# Designing a minibinder against lumazine synthase

The target was a bacterial 6,7-dimethyl-8-ribityllumazine synthase.

Target sequence: MLDRDDTHPSLSEAVLEGRLRGEGLTFALVASRFNEFFVRPLVHGARSVLVRHGVRPEDIAEIWVPGSFELPLAAKRAAESGAFSGIVALGVVMRGETAHFDYVAGEASSGLARVAWETGVPVGFALLTLDDAEQAVHRAGGKAGNKGAEAALAALEMANLLRDLPDFARKFRR

Starting binder: GLKEQTIIFSNDKAELVVYIFINDEGKAAVSLISVEKKFFETLFLKNVDVLDEVIEGIKEFYEKEIAK

A model of the two together, with the target as the first chain:
Amino acid sequence: MLDRDDTHPSLSEAVLEGRLRGEGLTFALVASRFNEFFVRPLVHGARSVLVRHGVRPEDIAEIWVPGSFELPLAAKRAAESGAFSGIVALGVVMRGETAHFDYVAGEASSGLARVAWETGVPVGFALLTLDDAEQAVHRAGGKAGNKGAEAALAALEMANLLRDLPDFARKFRR
Amino acid sequence: GLKEQTIIFSNDKAELVVYIFINDEGKAAVSLISVEKKFFETLFLKNVDVLDEVIEGIKEFYEKEIAK
Repeated sequence: MLDRDDTHPSLSEAVLEGRLRGEGLTFALVASRFNEFFVRPLVHGARSVLVRHGVRPEDIAEIWVPGSFELPLAAKRAAESGAFSGIVALGVVMRGETAHFDYVAGEASSGLARVAWETGVPVGFALLTLDDAEQAVHRAGGKAGNKGAEAALAALEMANLLRDLPDFARKFRR
Repeated sequence: GLKEQTIIFSNDKAELVVYIFINDEGKAAVSLISVEKKFFETLFLKNVDVLDEVIEGIKEFYEKEIAK
């Protein structure tokens, strides 16, 4: 068992969290056009939280693709461009009468995770699952949260965390 | 018509951003975002006929819950 050294950072100095600071950061919002009615609020949610945390509006790109199956390729190429601090992928998959629902959702999710792993660019994603019964809306009562806002916050936090990690890790090298 | 619009309610402490998208079928998606209050919600309205009433309710909600 290794001895502990009092010169190591305190417990609070040994904790790294990504701050939610958007200044100087750039983002690509990669959005599926399939079921655009449900995707647009996700895009707006993502954009709103990024801007409110200091990302300049002109530093947020919006990239539209035909459907959720195309999200990973577009995200990969955006990440490989070197232009973006983070990617937010946004789409909707219909829980339909066919067996294809699980396949499309699985392929999109797996592909987006692979983009983040292979490029080192954080990818937040929101893949909203729709069910016609769950989409019933009445006056002021229907609520669905905003997964786009949540995905953007995750991407922002990870962008800050990955930026700070090399300097933080230097404290632990021997 | 106008397919989308944004309404911002704000003061020096917090804001509530309201985004509205209306599709060709006359349905409306309404996004409500307040970062300061950690409030993120979306409403789906099957008929835009109730939209003005919903916006008034959102304004009252802002005044009572967000503007504090």

Every structure and binding outcome here came from computation, and none was measured in an experiment.

## 1. p.Ala28Leu/p.Phe40Gln

With p.Ala28Leu/p.Phe40Gln, predicted binding appeared greatly diminished relative to the starting design, which remained the baseline. Binder Phe40, on strand 4, had rested against target Val49, Ala149 and Leu153, while binder Ala28 only grazed target Phe37. The variant had no reliable bound pose. Polar glutamine probably suited that hydrophobic patch poorly, although Leu28 may have contributed.

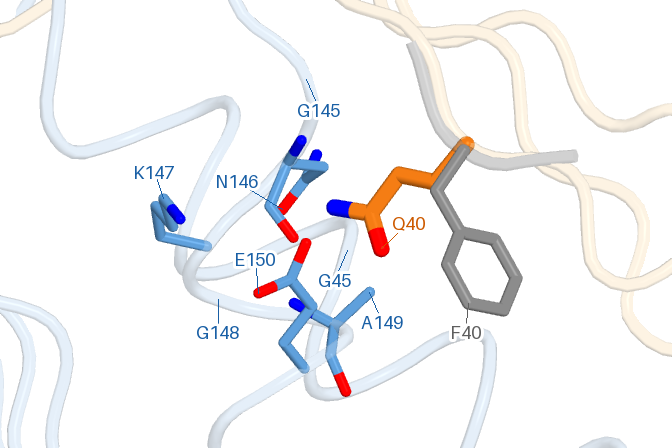
The p.Phe40Gln change overlaid on the baseline pose, with the old side chain gray, the new one orange and target residues, including Asn146 and Ala149, blue. Only one of the repeated predictions is pictured each time, with dashes for its possible hydrogen bonds; only those that persist from model to model count as bonds in the text.

## 2. p.Ala28Leu/p.Thr42Ser

For p.Ala28Leu/p.Thr42Ser, the computed verdict was a large loss. Binder Thr42, on strand 4, had touched target Pro41 and hydrogen-bonded to the backbone of target Gly145. Serine keeps the hydroxyl but lacks the methyl group that helps threonine pack and favor strands. With no dependable pose and Leu28 present again, the cause stayed unresolved.

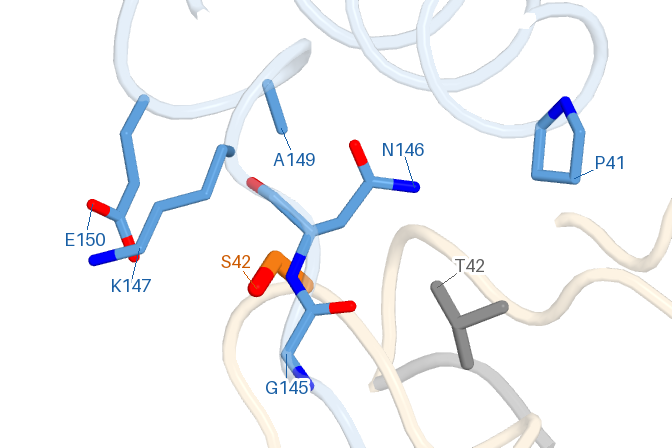
The p.Thr42Ser change overlaid on the baseline pose, near target Pro41, Gly145 and Asn146.

## 3. p.Ile33Trp

The binder bearing p.Ile33Trp was predicted to engage the target far less tightly than the baseline. Its Ile33, on strand 3, had fitted against target Gly45, Ser48 and Asn146. Such small residues allow a close approach, so the bulky indole probably lacked room. No convincing complex emerged.

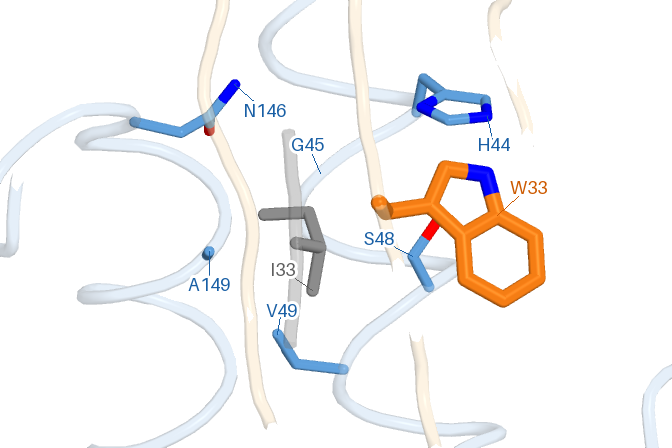
The p.Ile33Trp change beside target Gly45, Ser48 and Asn146.

## 4. p.Phe44Tyr/p.Lys46Met

The prediction placed p.Phe44Tyr/p.Lys46Met far below the baseline, without a settled pose. Binder Phe44, on strand 4, had nestled among target Phe37, Phe38 and Val137, whereas the binder's loop residue Lys46 had no steady partner. Burying a tyrosine hydroxyl in that greasy cluster seemed the likelier problem, though the changes were not separated.

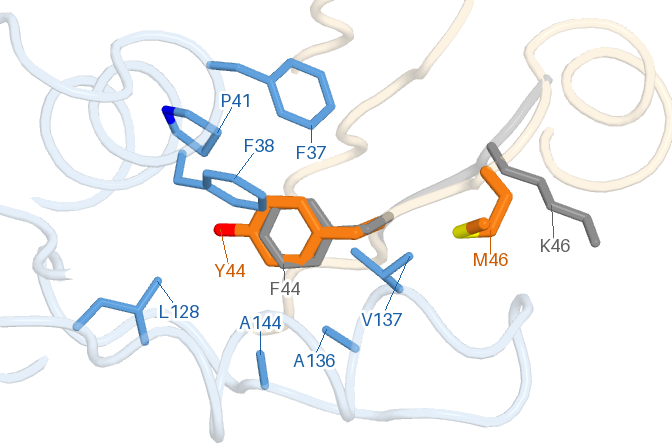
The p.Phe44Tyr/p.Lys46Met changes with target Phe37, Phe38 and Val137.

## 5. p.Val35Ile

In the presence of p.Val35Ile, modelled binding appeared diminished. Val35, in a binder loop, had sat against target Val49, Arg52 and His53, and the variant could not be placed with confidence. Isoleucine adds just one carbon, suggesting that this site had little spare room.

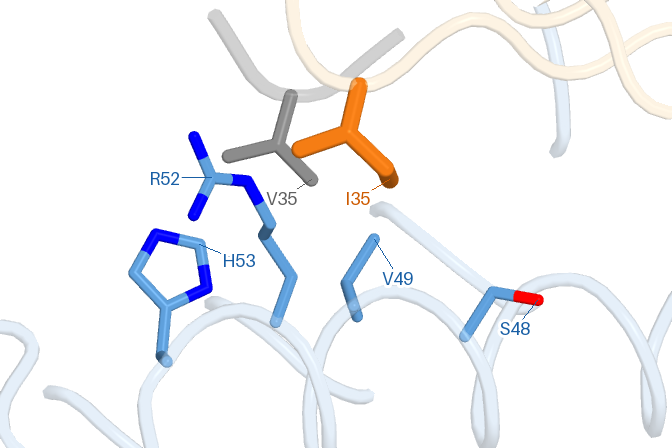
The p.Val35Ile change beside target Val49, Arg52 and His53.

## 6. p.Ala29Tyr/p.Ile33Leu

The predicted verdict on p.Ala29Tyr/p.Ile33Leu was a heavy loss. On binder strand 3, Ala29 had met target Phe37 and Pro41, and Ile33 had covered target Gly45, Ser48 and Asn146. Tyrosine may have crowded the first site, or leucine's different branching may have mismatched the second. There was no trustworthy pose to distinguish these explanations.

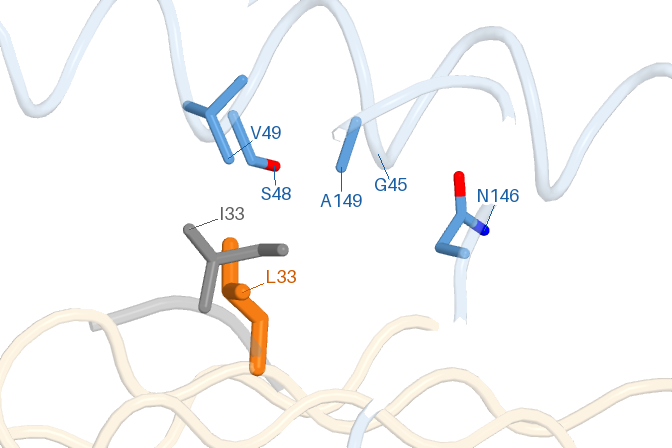
The p.Ile33Leu change near target Gly45, Ser48 and Asn146.

## 7. p.Leu2Met/p.Phe21Leu

The binder bearing p.Leu2Met/p.Phe21Leu was predicted to engage the target more tightly, and it became the baseline. In the binder's N-terminal loop, Leu2 had made no lasting contact, but Met2 reached target Glu36 and Phe37. On strand 2, binder Leu21 kept phenylalanine's contacts with target Phe37 and Arg40 and added Pro41.

Elsewhere, binder Tyr19, Lys27 and Ala29 lost touch with target Arg40, Phe37 and Pro41, respectively. Flexible methionine and smaller leucine may have wrapped this helix well enough to compensate, but neither could be credited alone.

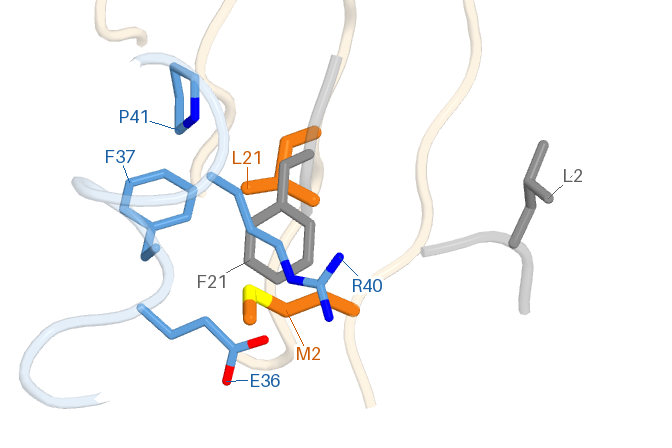
The p.Leu2Met/p.Phe21Leu changes with target Glu36, Phe37, Arg40 and Pro41.

## 8. p.Ala28Leu/p.Leu45His

Modelling put p.Ala28Leu/p.Leu45His far below the new baseline, with its placement uncertain. Binder Ala28 had only brushed target Phe37, as binder Leu45 had target Val137 and Gly141, so these contacts explained little. Leu28 had now featured in three large losses and might have disturbed the binder's own fold, but it was never tested alone.

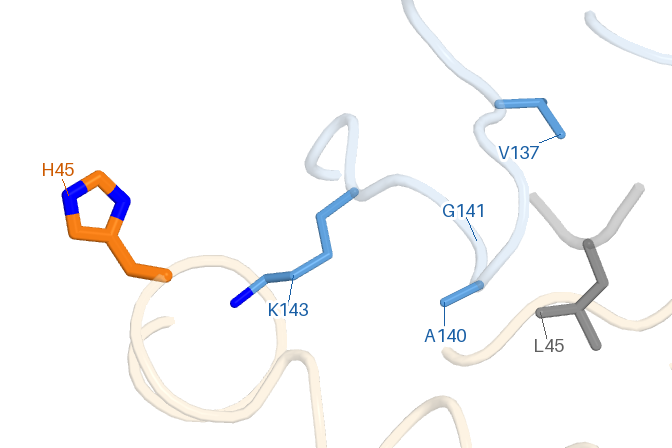
The p.Leu45His change overlaid on the baseline pose, near target Val137 and Gly141.

## 9. p.Tyr19Trp/p.Lys46Glu

With p.Tyr19Trp/p.Lys46Glu, predicted binding appeared essentially unaffected, and the baseline stood. On strand 2, binder Trp19 kept tyrosine's contacts with target Pro41 and His44 and added Arg40. Binder Glu46 settled against target Val137, where lysine had skimmed Val137, His138 and Arg139.

Among other shifts, binder Phe40 gained a backbone hydrogen bond with target Asn146, while binder Ser31 and Thr42 lost hydrogen bonds to target Asn146 and Gly145, respectively. These gains and losses may have cancelled.

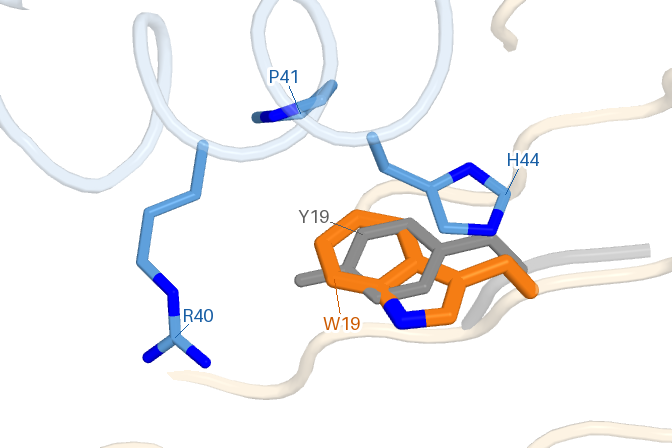
The p.Tyr19Trp change beside target Arg40, Pro41 and His44.

## 10. p.Tyr19Ile/p.Leu43Phe

For p.Tyr19Ile/p.Leu43Phe, the computed verdict was a gain, and both changes joined the baseline. Yet each residue touched less of the target. Binder Ile19 kept target His44 but lost Pro41, and on strand 4, binder Phe43 only grazed target Gly142 where leucine had leaned on Lys143.

Meanwhile, binder Glu4 gained packing and a hydrogen bond with target His44, and binder Lys27 regained target Phe37, although hydrogen bonds to target Gly145 and Asn146 were lost. The smaller, strand-favoring isoleucine perhaps gave Glu4 access to the histidine, but its effect was not isolated.

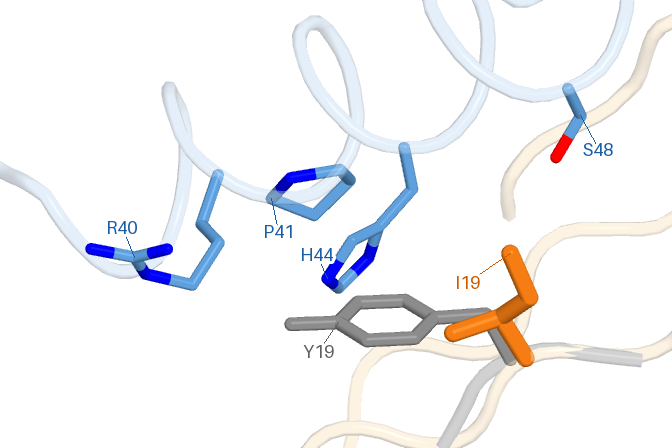
The p.Tyr19Ile change near target Pro41 and His44.

## 11. p.Ser31Gln/p.Glu41Gln

The binder bearing p.Ser31Gln/p.Glu41Gln was expected to hold the target far less tightly than the baseline, and it found no clear pose. Binder Ser31 had lightly touched target Pro41 and Asn146, while binder Glu41 skimmed the target loop from Lys143 to Asn146. Gln31 may have been too long, or neutralizing Glu41 may have removed an attraction to that lysine.

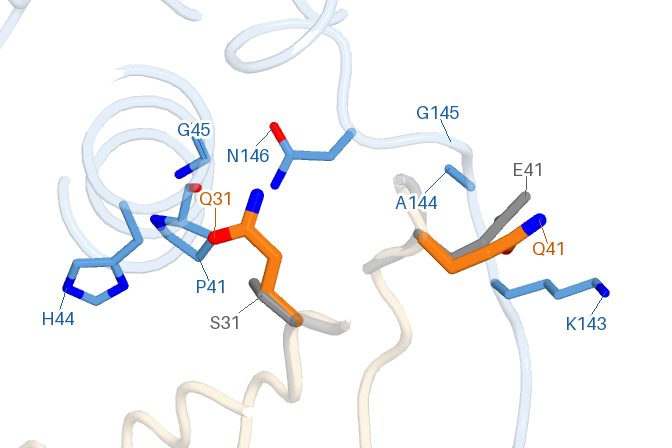
The p.Ser31Gln/p.Glu41Gln changes overlaid on the baseline pose, with target Pro41, Lys143 and Asn146.

## 12. p.Ala29Ile/p.Ile33Asn

The calculation placed p.Ala29Ile/p.Ile33Asn far below the baseline and gave no credible complex. Binder Ala29 had contacted target Phe37, and binder Ile33 had lain over target Gly45 and Ser48. Extra bulk at the first position or a polar amide at the second could each have spoiled the close fit of strand 3.

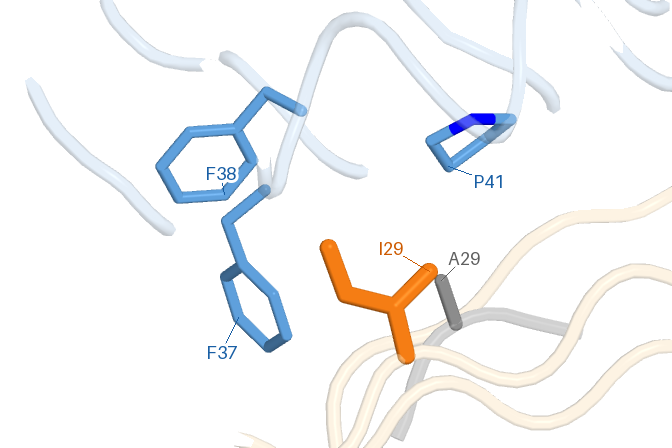
The p.Ala29Ile change beside target Phe37, Phe38 and Pro41.

## 13. p.Glu4Asp/p.Phe43Leu

In the presence of p.Glu4Asp/p.Phe43Leu, modelled binding appeared about the same, and neither change was kept. On strand 1, binder Asp4 preserved the packing and hydrogen bond with target His44, suggesting that either acid could reach it. The restored binder Leu43 met target Lys143 instead of brushing Gly142, while binder Phe44 lost target Val137, perhaps an even trade.

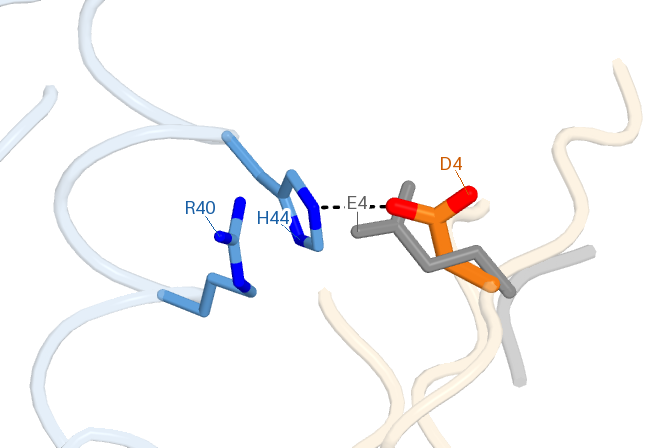
The p.Glu4Asp change with target Arg40 and His44.

## 14. p.Ala29Tyr/p.Val35Ile

The predicted verdict on p.Ala29Tyr/p.Val35Ile was a large loss, with no well-defined pose. Binder Ala29 had rested on target Phe37, and binder Val35 on target Val49, Arg52 and His53. Ile35 alone had caused a milder loss, albeit on an earlier baseline, so crowding by Tyr29 plausibly added to the damage.

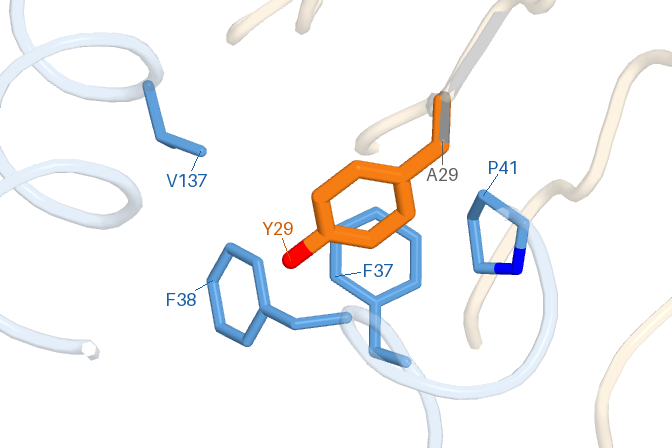
The p.Ala29Tyr change overlaid on the baseline pose, near target Phe37, Phe38 and Pro41.

## 15. p.Lys46Glu

The binder bearing p.Lys46Glu was predicted to engage the target more tightly than the baseline, and the change was carried forward. Both side chains lay against target Val137, so the contacts did not explain the gain. A negative charge may have suited the area around target His138 and Arg139. In variant 9, Trp19 or the different baseline could have masked that benefit.

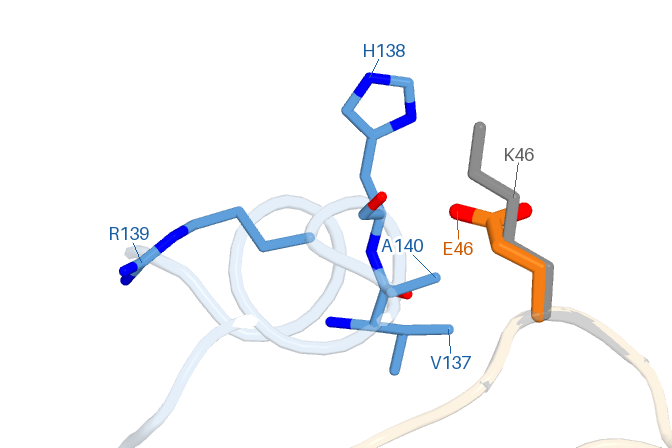
The p.Lys46Glu change beside target Val137, His138 and Arg139.

## 16. p.Ser31Tyr/p.Glu41Ser

Modelling ranked p.Ser31Tyr/p.Glu41Ser far below the baseline and left its pose unresolved. In that baseline, binder Glu41 lay along target Lys143 and hydrogen-bonded to the backbone of Gly145, while binder Ser31 just reached target Pro41 and Asn146. As in variant 11, position 31 grew while position 41 lost its charge, and either could have been responsible.

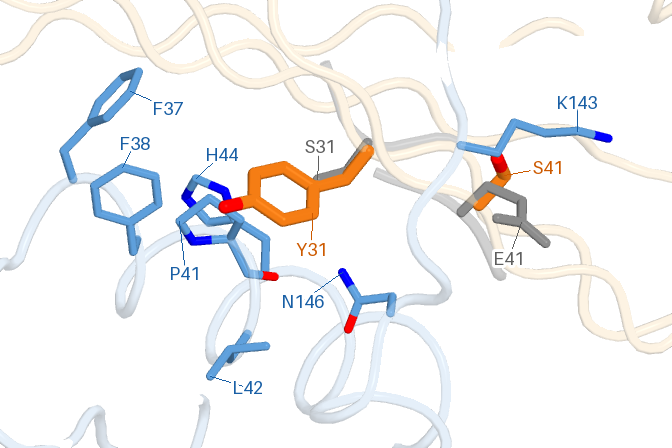
The p.Ser31Tyr/p.Glu41Ser changes overlaid on the baseline pose, with target Pro41, Lys143 and Asn146.

## 17. p.Glu36Asp/p.Phe40Asp

With p.Glu36Asp/p.Phe40Asp, predicted binding appeared sharply diminished, and no reliable pose remained. The binder's loop residue Glu36 had formed a salt bridge with target Arg52. Binder Phe40 had covered target Val49, Ala149 and Leu153 and paired its backbone with that of Asn146. A charge on this hydrophobic patch was probably costly, consistent with variant 1, although the shorter Asp36 might also have strained the salt bridge.

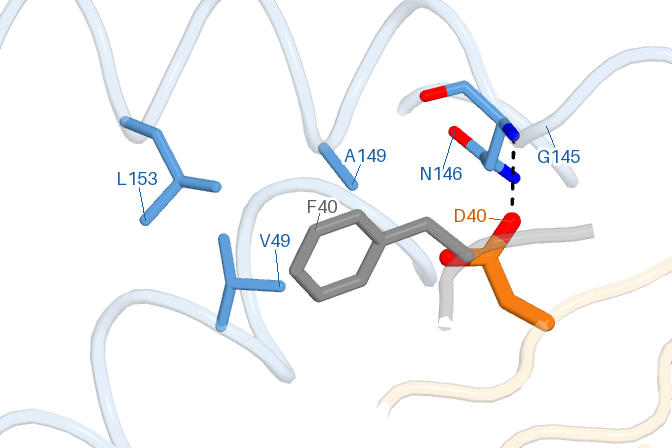
The p.Phe40Asp change near target Val49, Ala149 and Leu153.

## What the predictions favor

Variant 15 was the best design overall, with predicted binding far better than the start. It carried p.Leu2Met/p.Tyr19Ile/p.Phe21Leu/p.Leu43Phe/p.Lys46Glu, and its interface was modelled with confidence.

Final binder: GMKEQTIIFSNDKAELVVIILINDEGKAAVSLISVEKKFFETFFLENVDVLDEVIEGIKEFYEKEIAK

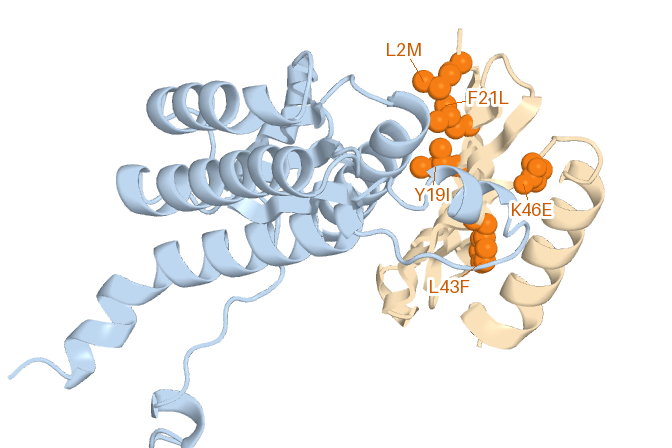
The final complex, with the target pale blue, the binder pale orange and the side chains that differ from the start as orange spheres.

The predictions favored two hydrophobic anchors on binder strand 4: Phe40 against target Val49, Ala149 and Leu153, and Phe44 against target Phe37, Phe38, Ala136 and Val137. Between them, binder Glu41 and Thr42 hydrogen-bonded to the target loop from Ala144 to Asn146. Medium-sized nonpolar side chains at binder positions 2, 19 and 21, all introduced in paired changes, suited the target helix from Glu36 to His44.

Acidic binder residues completed the interface. Glu15 and Glu36 formed salt bridges with target Arg52, either acid at position 4 reached target His44, and glutamate was preferred to lysine at position 46.

The predictions argued most directly against extra bulk at binder Ile33 and Val35, where single changes lost ground. Paired changes also suggested keeping binder positions 28, 29 and 31 small, preserving Glu41 and Thr42, and avoiding polar or charged groups at either phenylalanine anchor.